Researcher: The target is the immunity repressor from Fionnbharthvirus.

Target sequence: MPMTDSQDAGRGLDTVLSYLARRRVTAKEIAEVLGISRSAYYQQRDEDRLITADNLIRAARGLGINEVDLLVRYGVVSQQSAIEYVEQLRQAQTGTPALEPRPERGDDELRHRPNTPPL

Starting minibinder: NPENKTPEEIEKDIIYEELMYRGYLALRALGPDVDIAELEKADDIEDMLPLLIKYSKKHPELKELAKEMAEFIKAN

The two are predicted to dock like this:
Amino acid sequence: MPMTDSQDAGRGLDTVLSYLARRRVTAKEIAEVLGISRSAYYQQRDEDRLITADNLIRAARGLGINEVDLLVRYGVVSQQSAIEYVEQLRQAQTGTPALEPRPERGDDELRHRPNTPPL
Amino acid sequence: NPENKTPEEIEKDIIYEELMYRGYLALRALGPDVDIAELEKADDIEDMLPLLIKYSKKHPELKELAKEMAEFIKAN
């Protein structure tokens, strides 16, 4: 049975952050990087509202932890999606701009997906 | 290995945070009897224990948690 954060999410955040930062991360420090009071932090933990994309991103950035790693660890972003995006960026950076024009059918129509970052 | 904690160290970290969380909730549950600013200054378990002891004089339900926290500090 995987030790998922669905059962221990509120109790796990300080442990996960301490593990990734390789030092003890206190509830005070977590509250500071989340931009909330310590009482709000414990209240969100008690109400199972602590694990959100916004909180995870803020915690990662405030503690110098890779936010994609943290989002994937908590399942907010799938590992497969992260891998696919990195491969998409590598192809764009290696200068495969000469992608052949393709028929309008099939996979080729996805080259202009709205989620492609602006240049 | 950047993640070099033993299972015993991980277990102690878990118990530590549970004691801090239980201490915070127990003191906050006292409502207007507790000074929230004082509670928010408790950064570590060595800060929390004196608060539990202080408020346990009027609120004896806190004494078992204070004992549990004191035993954790002594053992670690």

Modeller: Every structure and outcome here is computed, not measured.

Researcher: Does changing binder leucine 25 to lysine improve binding over the starting design?

Modeller: Yes, predicted binding improves, and this mutant becomes the baseline. The starting design has no reliable placement on the target, whereas the mutant docks with Lys25, in helix 1, grazing target Asp46. So light a contact explains little; removing a greasy side chain near that acid may be what helps.

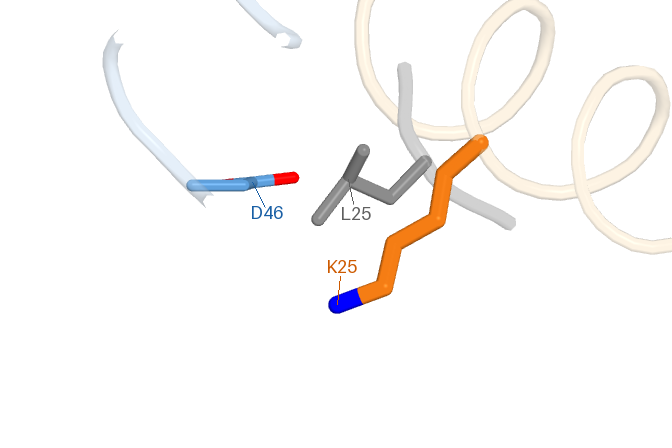
Leucine 25 to lysine beside target Asp46, with the old side chain gray, the new one orange and target residues blue. Here and below, any dashes link polar atoms that lie close in one sampled model; the text follows the consensus of the predictions, so the two can differ.

Researcher: What's the verdict on binder tyrosine 21 to isoleucine?

Modeller: Unfavorable: much weaker predicted binding. Tyr21, in helix 1, rests against target Tyr42 and Asp46 and hydrogen bonds to the aspartate. With isoleucine, no convincing complex forms. A short, branched hydrocarbon probably cannot replace the ring and its hydroxyl.

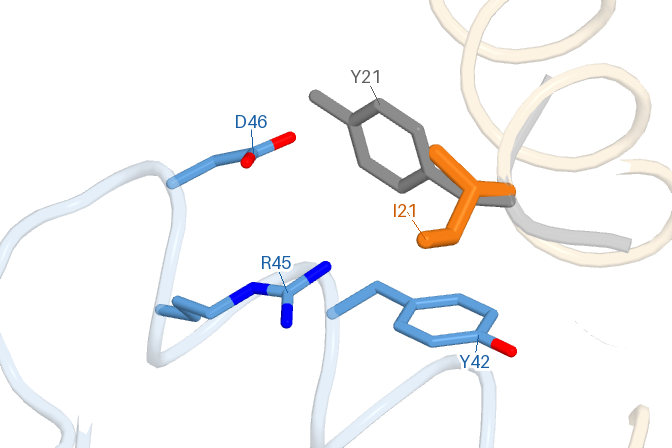
Tyrosine 21 to isoleucine, with target Tyr42, Arg45 and Asp46.

Researcher: Does binder glutamate 40 to asparagine enhance affinity?

Modeller: No, predicted affinity is comparable, so Glu40 stays. This helix 2 residue hydrogen bonds to target Ser37, while asparagine bonds to target Ser39 instead. Trading one serine for another appears to be an even exchange.

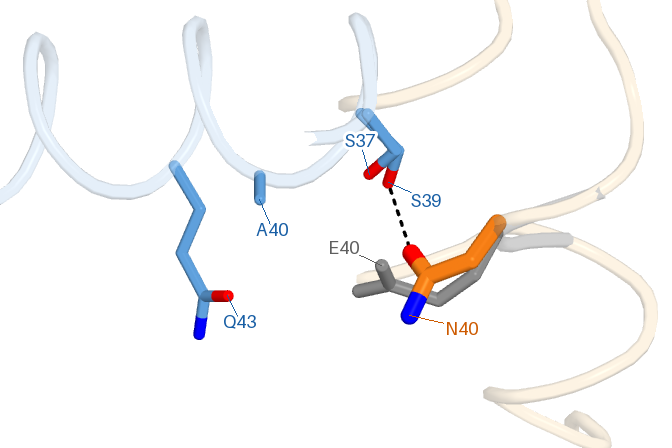
Glutamate 40 to asparagine, with target Ser37, Ser39, Ala40 and Gln43.

Researcher: How does binder lysine 25 to glycine rank against the baseline?

Modeller: Level with it in the predictions, and Lys25 is kept. Glycine gives up the light touch on target Asp46 and makes no lasting contact. That suggests the earlier gain owes more to losing leucine than to adding a positive charge.

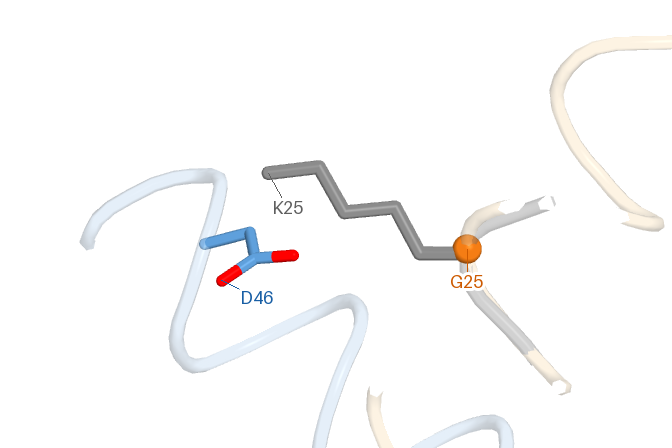
Lysine 25 to glycine, beside target Asp46.

Researcher: Do binder tyrosine 21 to isoleucine and aspartate 44 to leucine together weaken the interaction?

Modeller: Yes, the modelled interaction weakens. The binder docks differently, with Ile21 against target Tyr42 and Arg45 and no hydrogen bond to target Asp46. Loop residue 44, formerly brushing target Lys28, now leans on target Arg24. Leucine seems to allow a placement that isoleucine alone lacks, without making up for the tyrosine.

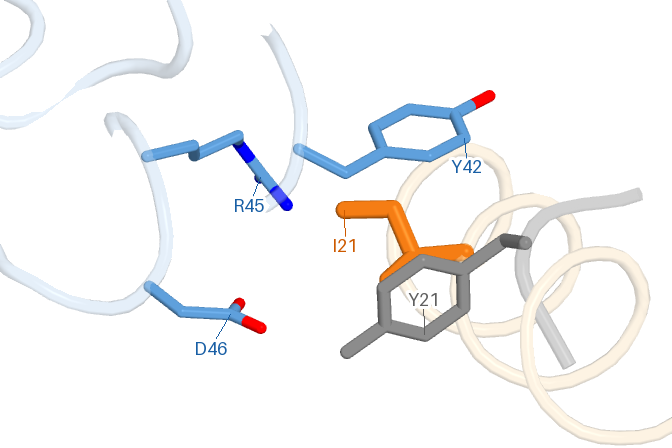
Tyrosine 21 to isoleucine in the double mutant, with target Tyr42, Arg45 and Asp46.

Researcher: Would binder tyrosine 21 to tryptophan hurt binding?

Modeller: Yes, it's predicted to hurt badly, leaving no dependable docking. Tryptophan is aromatic, but it is bulkier and holds its hydrogen bond donor elsewhere, so it may not match tyrosine's fit against target Tyr42 and Asp46.

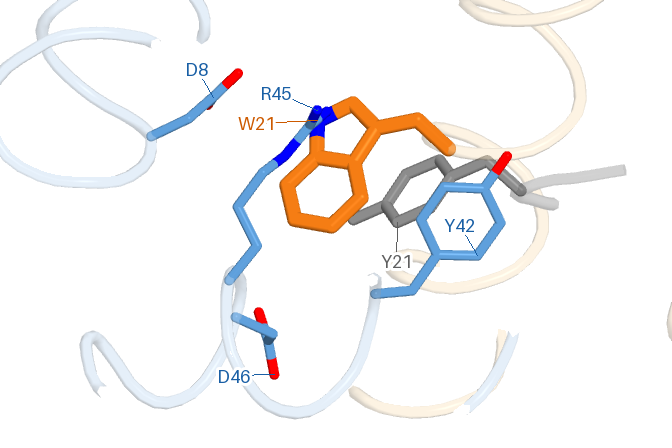
Tyrosine 21 to tryptophan, with target Asp8, Tyr42, Arg45 and Asp46.

Researcher: Does binding improve with binder proline 2 to isoleucine plus tyrosine 21 to phenylalanine?

Modeller: No, predicted binding declines sharply, and the binder's placement becomes uncertain. Pro2, in a loop, only skims target Arg23 and Arg24. Phenylalanine keeps the ring at 21 but lacks the hydroxyl that bonds to target Asp46. That is a plausible cause, though the proline replacement could contribute.

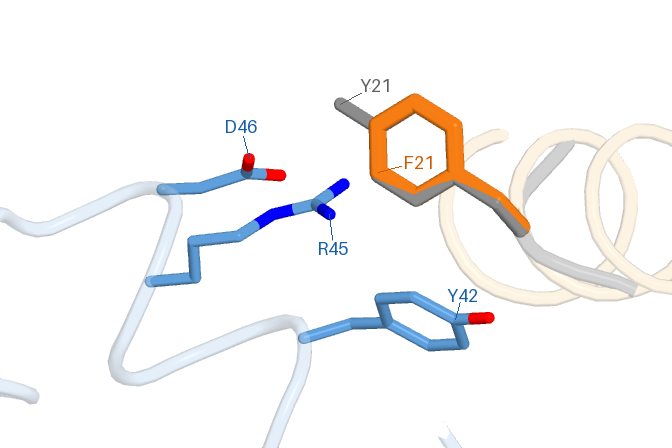
Tyrosine 21 to phenylalanine, overlaid on the baseline pose, with target Tyr42, Arg45 and Asp46.

Researcher: What's the verdict on binder aspartate 43 to asparagine?

Modeller: Unfavorable: weaker predicted binding. This loop residue keeps its backbone hydrogen bond to target Arg38, adds a bond to that residue's backbone and meets target Ser37. The binder also shifts: its Lys25 gains a salt bridge to target Asp46, but its Tyr24 leaves target Arg38 and its Arg28 leaves target Gln43. The lost packing may outweigh the gains.

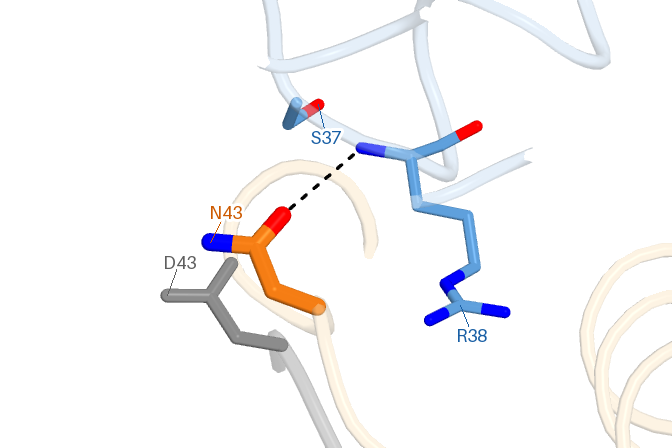
Aspartate 43 to asparagine, with target Ser37 and Arg38.

Researcher: Is affinity enhanced by binder aspartate 13 to tyrosine with lysine 25 to tyrosine?

Modeller: No, predicted affinity is greatly diminished, with no trustworthy bound arrangement. In helix 1, Asp13 only brushes target Arg24, as Lys25 does target Asp46. Bulky rings may suit these charged neighbors poorly, but neither replacement can be singled out.

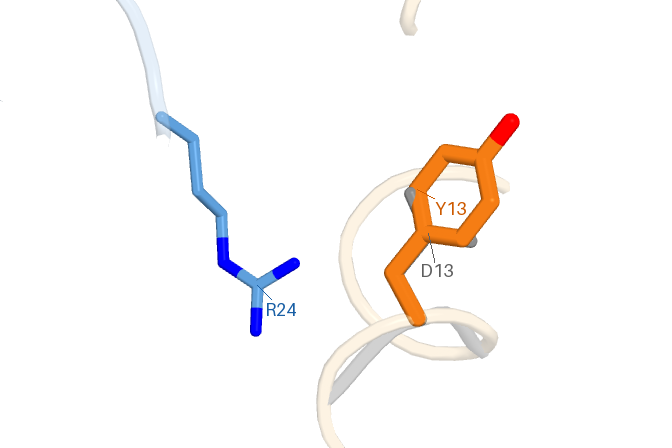
Aspartate 13 to tyrosine, overlaid on the baseline pose, beside target Arg24.

Researcher: Where does binder glutamate 17 to methionine rank?

Modeller: Below the baseline in predicted binding. From helix 1, Glu17 forms a salt bridge with target Arg24, lies against target Thr26 and hydrogen bonds to the backbone of target Ala27. Methionine sits against target Asp14 and Thr15 in a different docking, suggesting that the carboxylate helps set the binder's position.

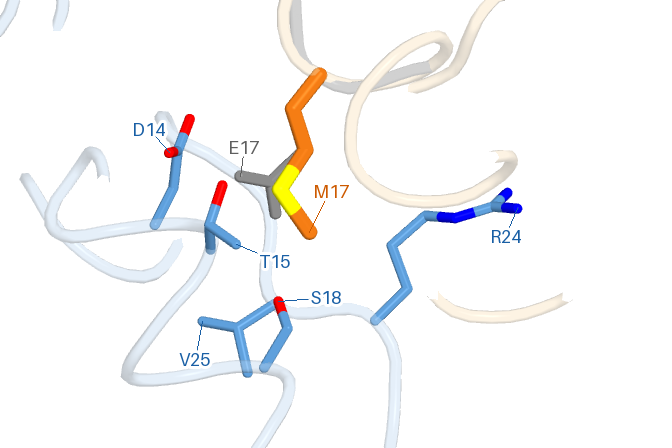
Glutamate 17 to methionine, with the old binder overlaid on the new pose, near target Asp14, Thr15 and Arg24.

Researcher: Does binder glutamate 17 to tyrosine, paired with tyrosine 24 to valine, weaken the interaction?

Modeller: Yes, the predicted interaction weakens greatly, and no clear docking emerges. The pair removes both the carboxylate at 17 and the helix 1 ring that lies across target Arg38, Ser39 and Tyr42. Either loss, or both, could be responsible.

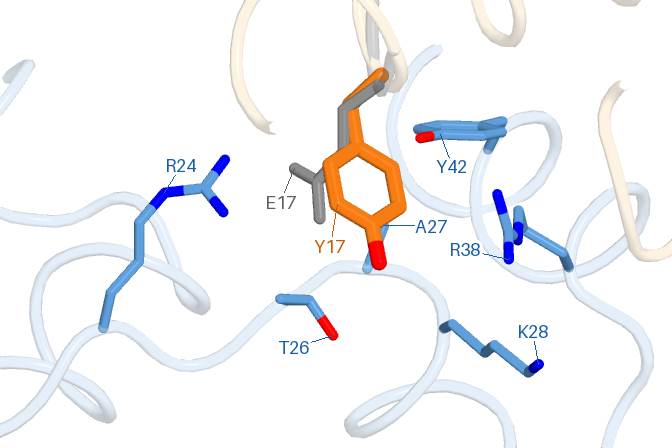
Glutamate 17 to tyrosine, overlaid on the baseline pose, near target Arg24, Thr26 and Ala27.

Researcher: Would binder methionine 20 to aspartate hurt?

Modeller: Yes, it's expected to hurt. Met20, in helix 1, has only a glancing contact with target Arg38, yet the mutant has no settled placement. That contact doesn't explain the result, though a short, charged side chain may be costly to bury here.

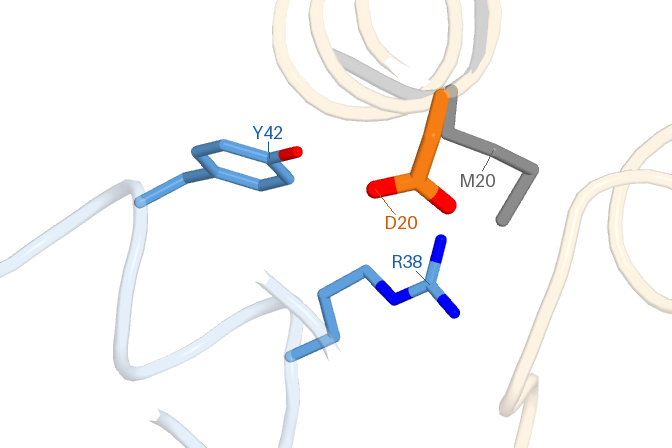
Methionine 20 to aspartate, overlaid on the baseline pose, with target Arg38 and Tyr42.

Researcher: Compared with the baseline, does binder glutamate 40 to leucine improve binding?

Modeller: Yes, predicted binding improves greatly, and Leu40 joins Lys25 in the baseline. Leucine hydrogen bonds to target Ser37 through its backbone and nestles against target Ser39 and Gln43. Nonpolar packing seems to suit this patch better than the polar ends of glutamate or asparagine.

Helix 1 adjusts too. Binder Met20 meets target Tyr42, binder Tyr24 trades target Arg38 for Gln43, and binder Lys25 forms a salt bridge with target Asp46, while binder Arg28 loses its packing against target Gln43.

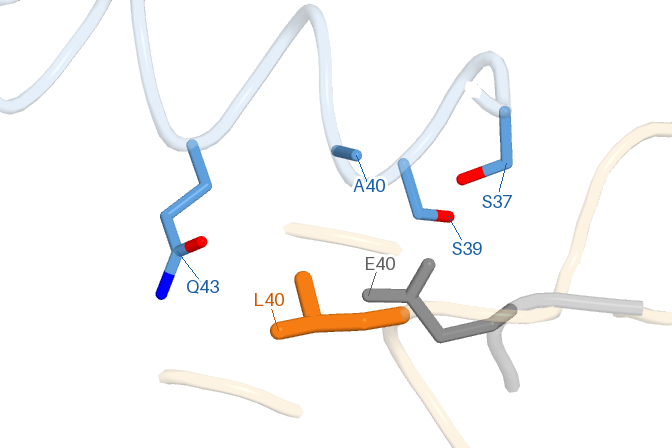
Glutamate 40 to leucine, with target Ser37, Ser39, Ala40 and Gln43.

Researcher: What's the verdict on binder tyrosine 21 to valine?

Modeller: Unfavorable: weaker computed binding. Valine still touches target Tyr42 but loses the packing and hydrogen bond with target Asp46. Binder Glu17 also abandons target Arg24, Thr26 and Ala27 for target Arg38 and Tyr42, so shrinking residue 21 appears to disturb contacts a helical turn away.

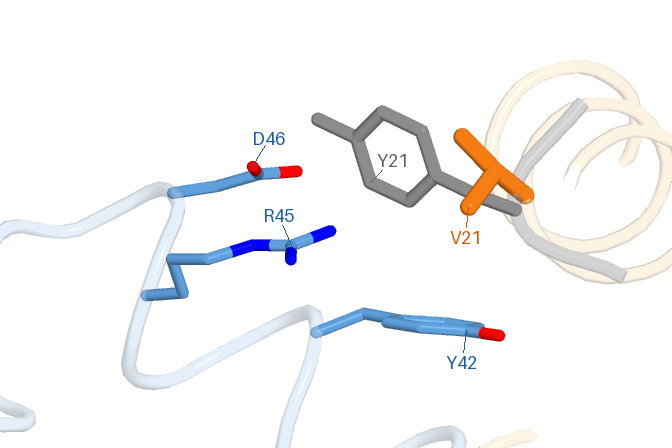
Tyrosine 21 to valine, with target Tyr42, Arg45 and Asp46.

Researcher: Do binder isoleucine 14 to glutamate and glutamate 17 to tryptophan enhance affinity?

Modeller: No, expected affinity is much diminished, and the docking is unresolved. In the baseline, both helix 1 residues engage target Arg24, Ile14 by packing and Glu17 by a salt bridge. Disrupting that grip may explain the drop, but the two effects cannot be separated.

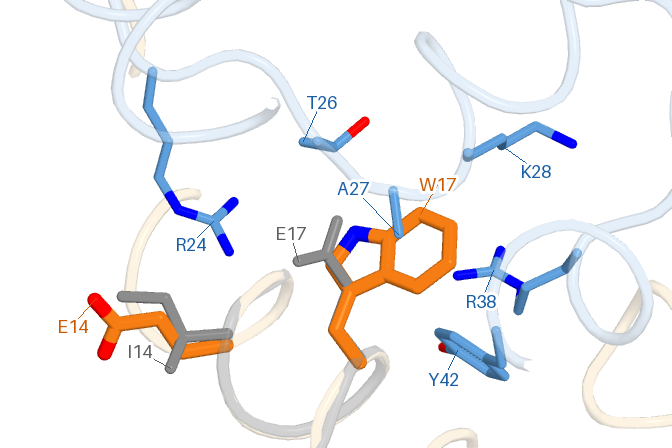
Glutamate 17 to tryptophan and isoleucine 14 to glutamate, overlaid on the baseline pose, near target Arg24, Thr26 and Ala27.

Researcher: How does binder tyrosine 21 to leucine rank?

Modeller: Below the baseline, by prediction. Leucine keeps contact with target Tyr42 but not Asp46. Binder Tyr16 also comes off target Arg38, and binder Met20 off target Tyr42. As with valine, hydrophobic contact alone seems a poor substitute for a ring with a hydroxyl.

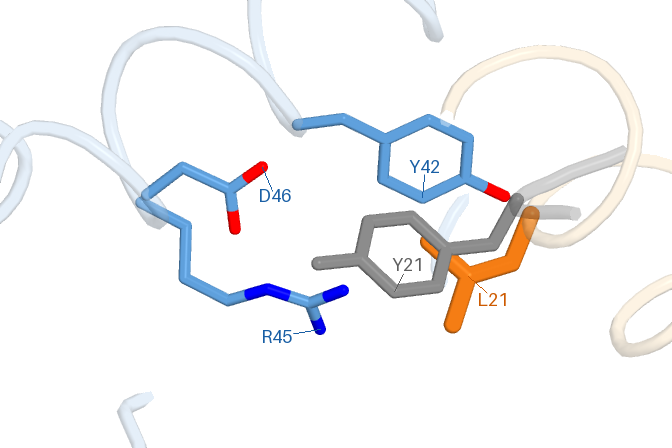
Tyrosine 21 to leucine, with target Tyr42, Arg45 and Asp46.

Researcher: Do binder tyrosine 16 to glutamate and leucine 40 to valine weaken the interaction?

Modeller: No, the modelled interaction tightens, and both enter the baseline. In helix 1, Glu16 makes a salt bridge with target Arg38, where tyrosine only packed. Val40 keeps the backbone bond to target Ser37 and the contact with target Gln43, while swapping target Ser39 for Ala40. Binder Glu17 loses its packing against target Ala27. The new charge pair is an appealing explanation, but neither replacement is seen alone.

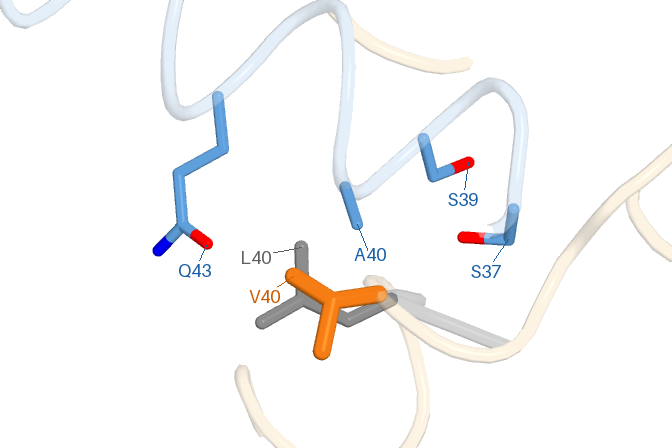
Leucine 40 to valine, with target Ser37, Ser39, Ala40 and Gln43.

Researcher: Would binder glutamate 17 to aspartate with valine 40 to leucine hurt?

Modeller: No, the prediction shows no real effect, so the baseline stands. Asp17 keeps the bond to the backbone of target Ala27 and packs there, switches its salt bridge from target Arg24 to Arg38, and bonds through its own backbone to target Tyr42. Leu40 returns from target Ala40 to Ser39, and binder Ile10 meets target Arg24. Both conservative replacements may be tolerated, or their effects may cancel.

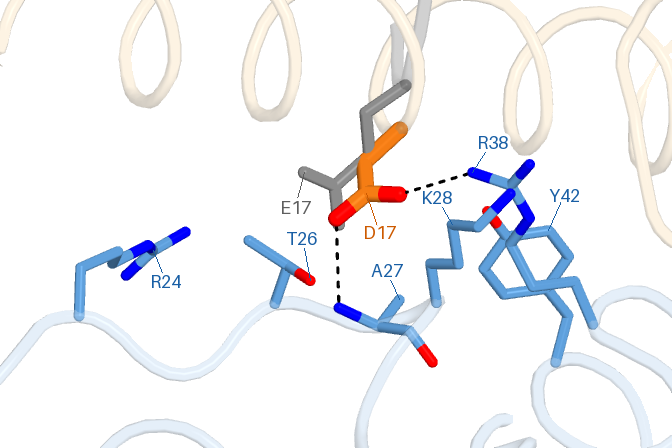
Glutamate 17 to aspartate, near target Arg24, Ala27, Arg38 and Tyr42.

Researcher: Which design is best overall?

Modeller: The one carrying tyrosine 16 to glutamate, leucine 25 to lysine and glutamate 40 to valine. It is predicted to bind far better than the start, and its interface is modelled with confidence.

Its sequence: NPENKTPEEIEKDIIEEELMYRGYKALRALGPDVDIAELVKADDIEDMLPLLIKYSKKHPELKELAKEMAEFIKAN

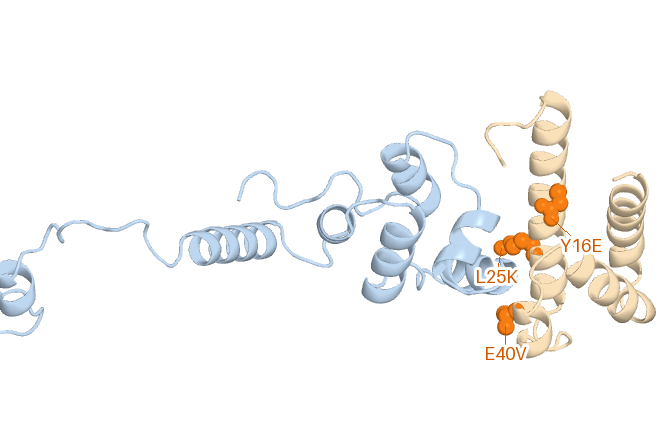
The whole final complex, with the target pale blue, the binder pale orange and side chains that differ from the start as orange spheres.

Researcher: What does this target want from a binder?

Modeller: The predictions favor a helix 1 with an acidic stretch, a packed middle and a basic end. Binder Glu16 and Glu17 pair with target Arg38 and Arg24 respectively, and aspartate may also serve at 17. Binder Met20, Tyr21 and Tyr24 gather around target Tyr42, with Tyr21 also hydrogen bonding to target Asp46. Binder Lys25 and Arg28 pair with target Asp46 and Glu47, although glycine does as well at 25 in an earlier baseline.

In helix 2, they favor valine or leucine at binder position 40, against target Gln43. Nearby, the backbone of binder residues 39, 40, 42 and 43 hydrogen bonds to the target stretch from Ser37 to Ser39.

They disfavor replacing binder Tyr21, even with another aromatic, or removing the acid at 17. They also argue against aspartate at 20, leucine at 25 and asparagine at 43.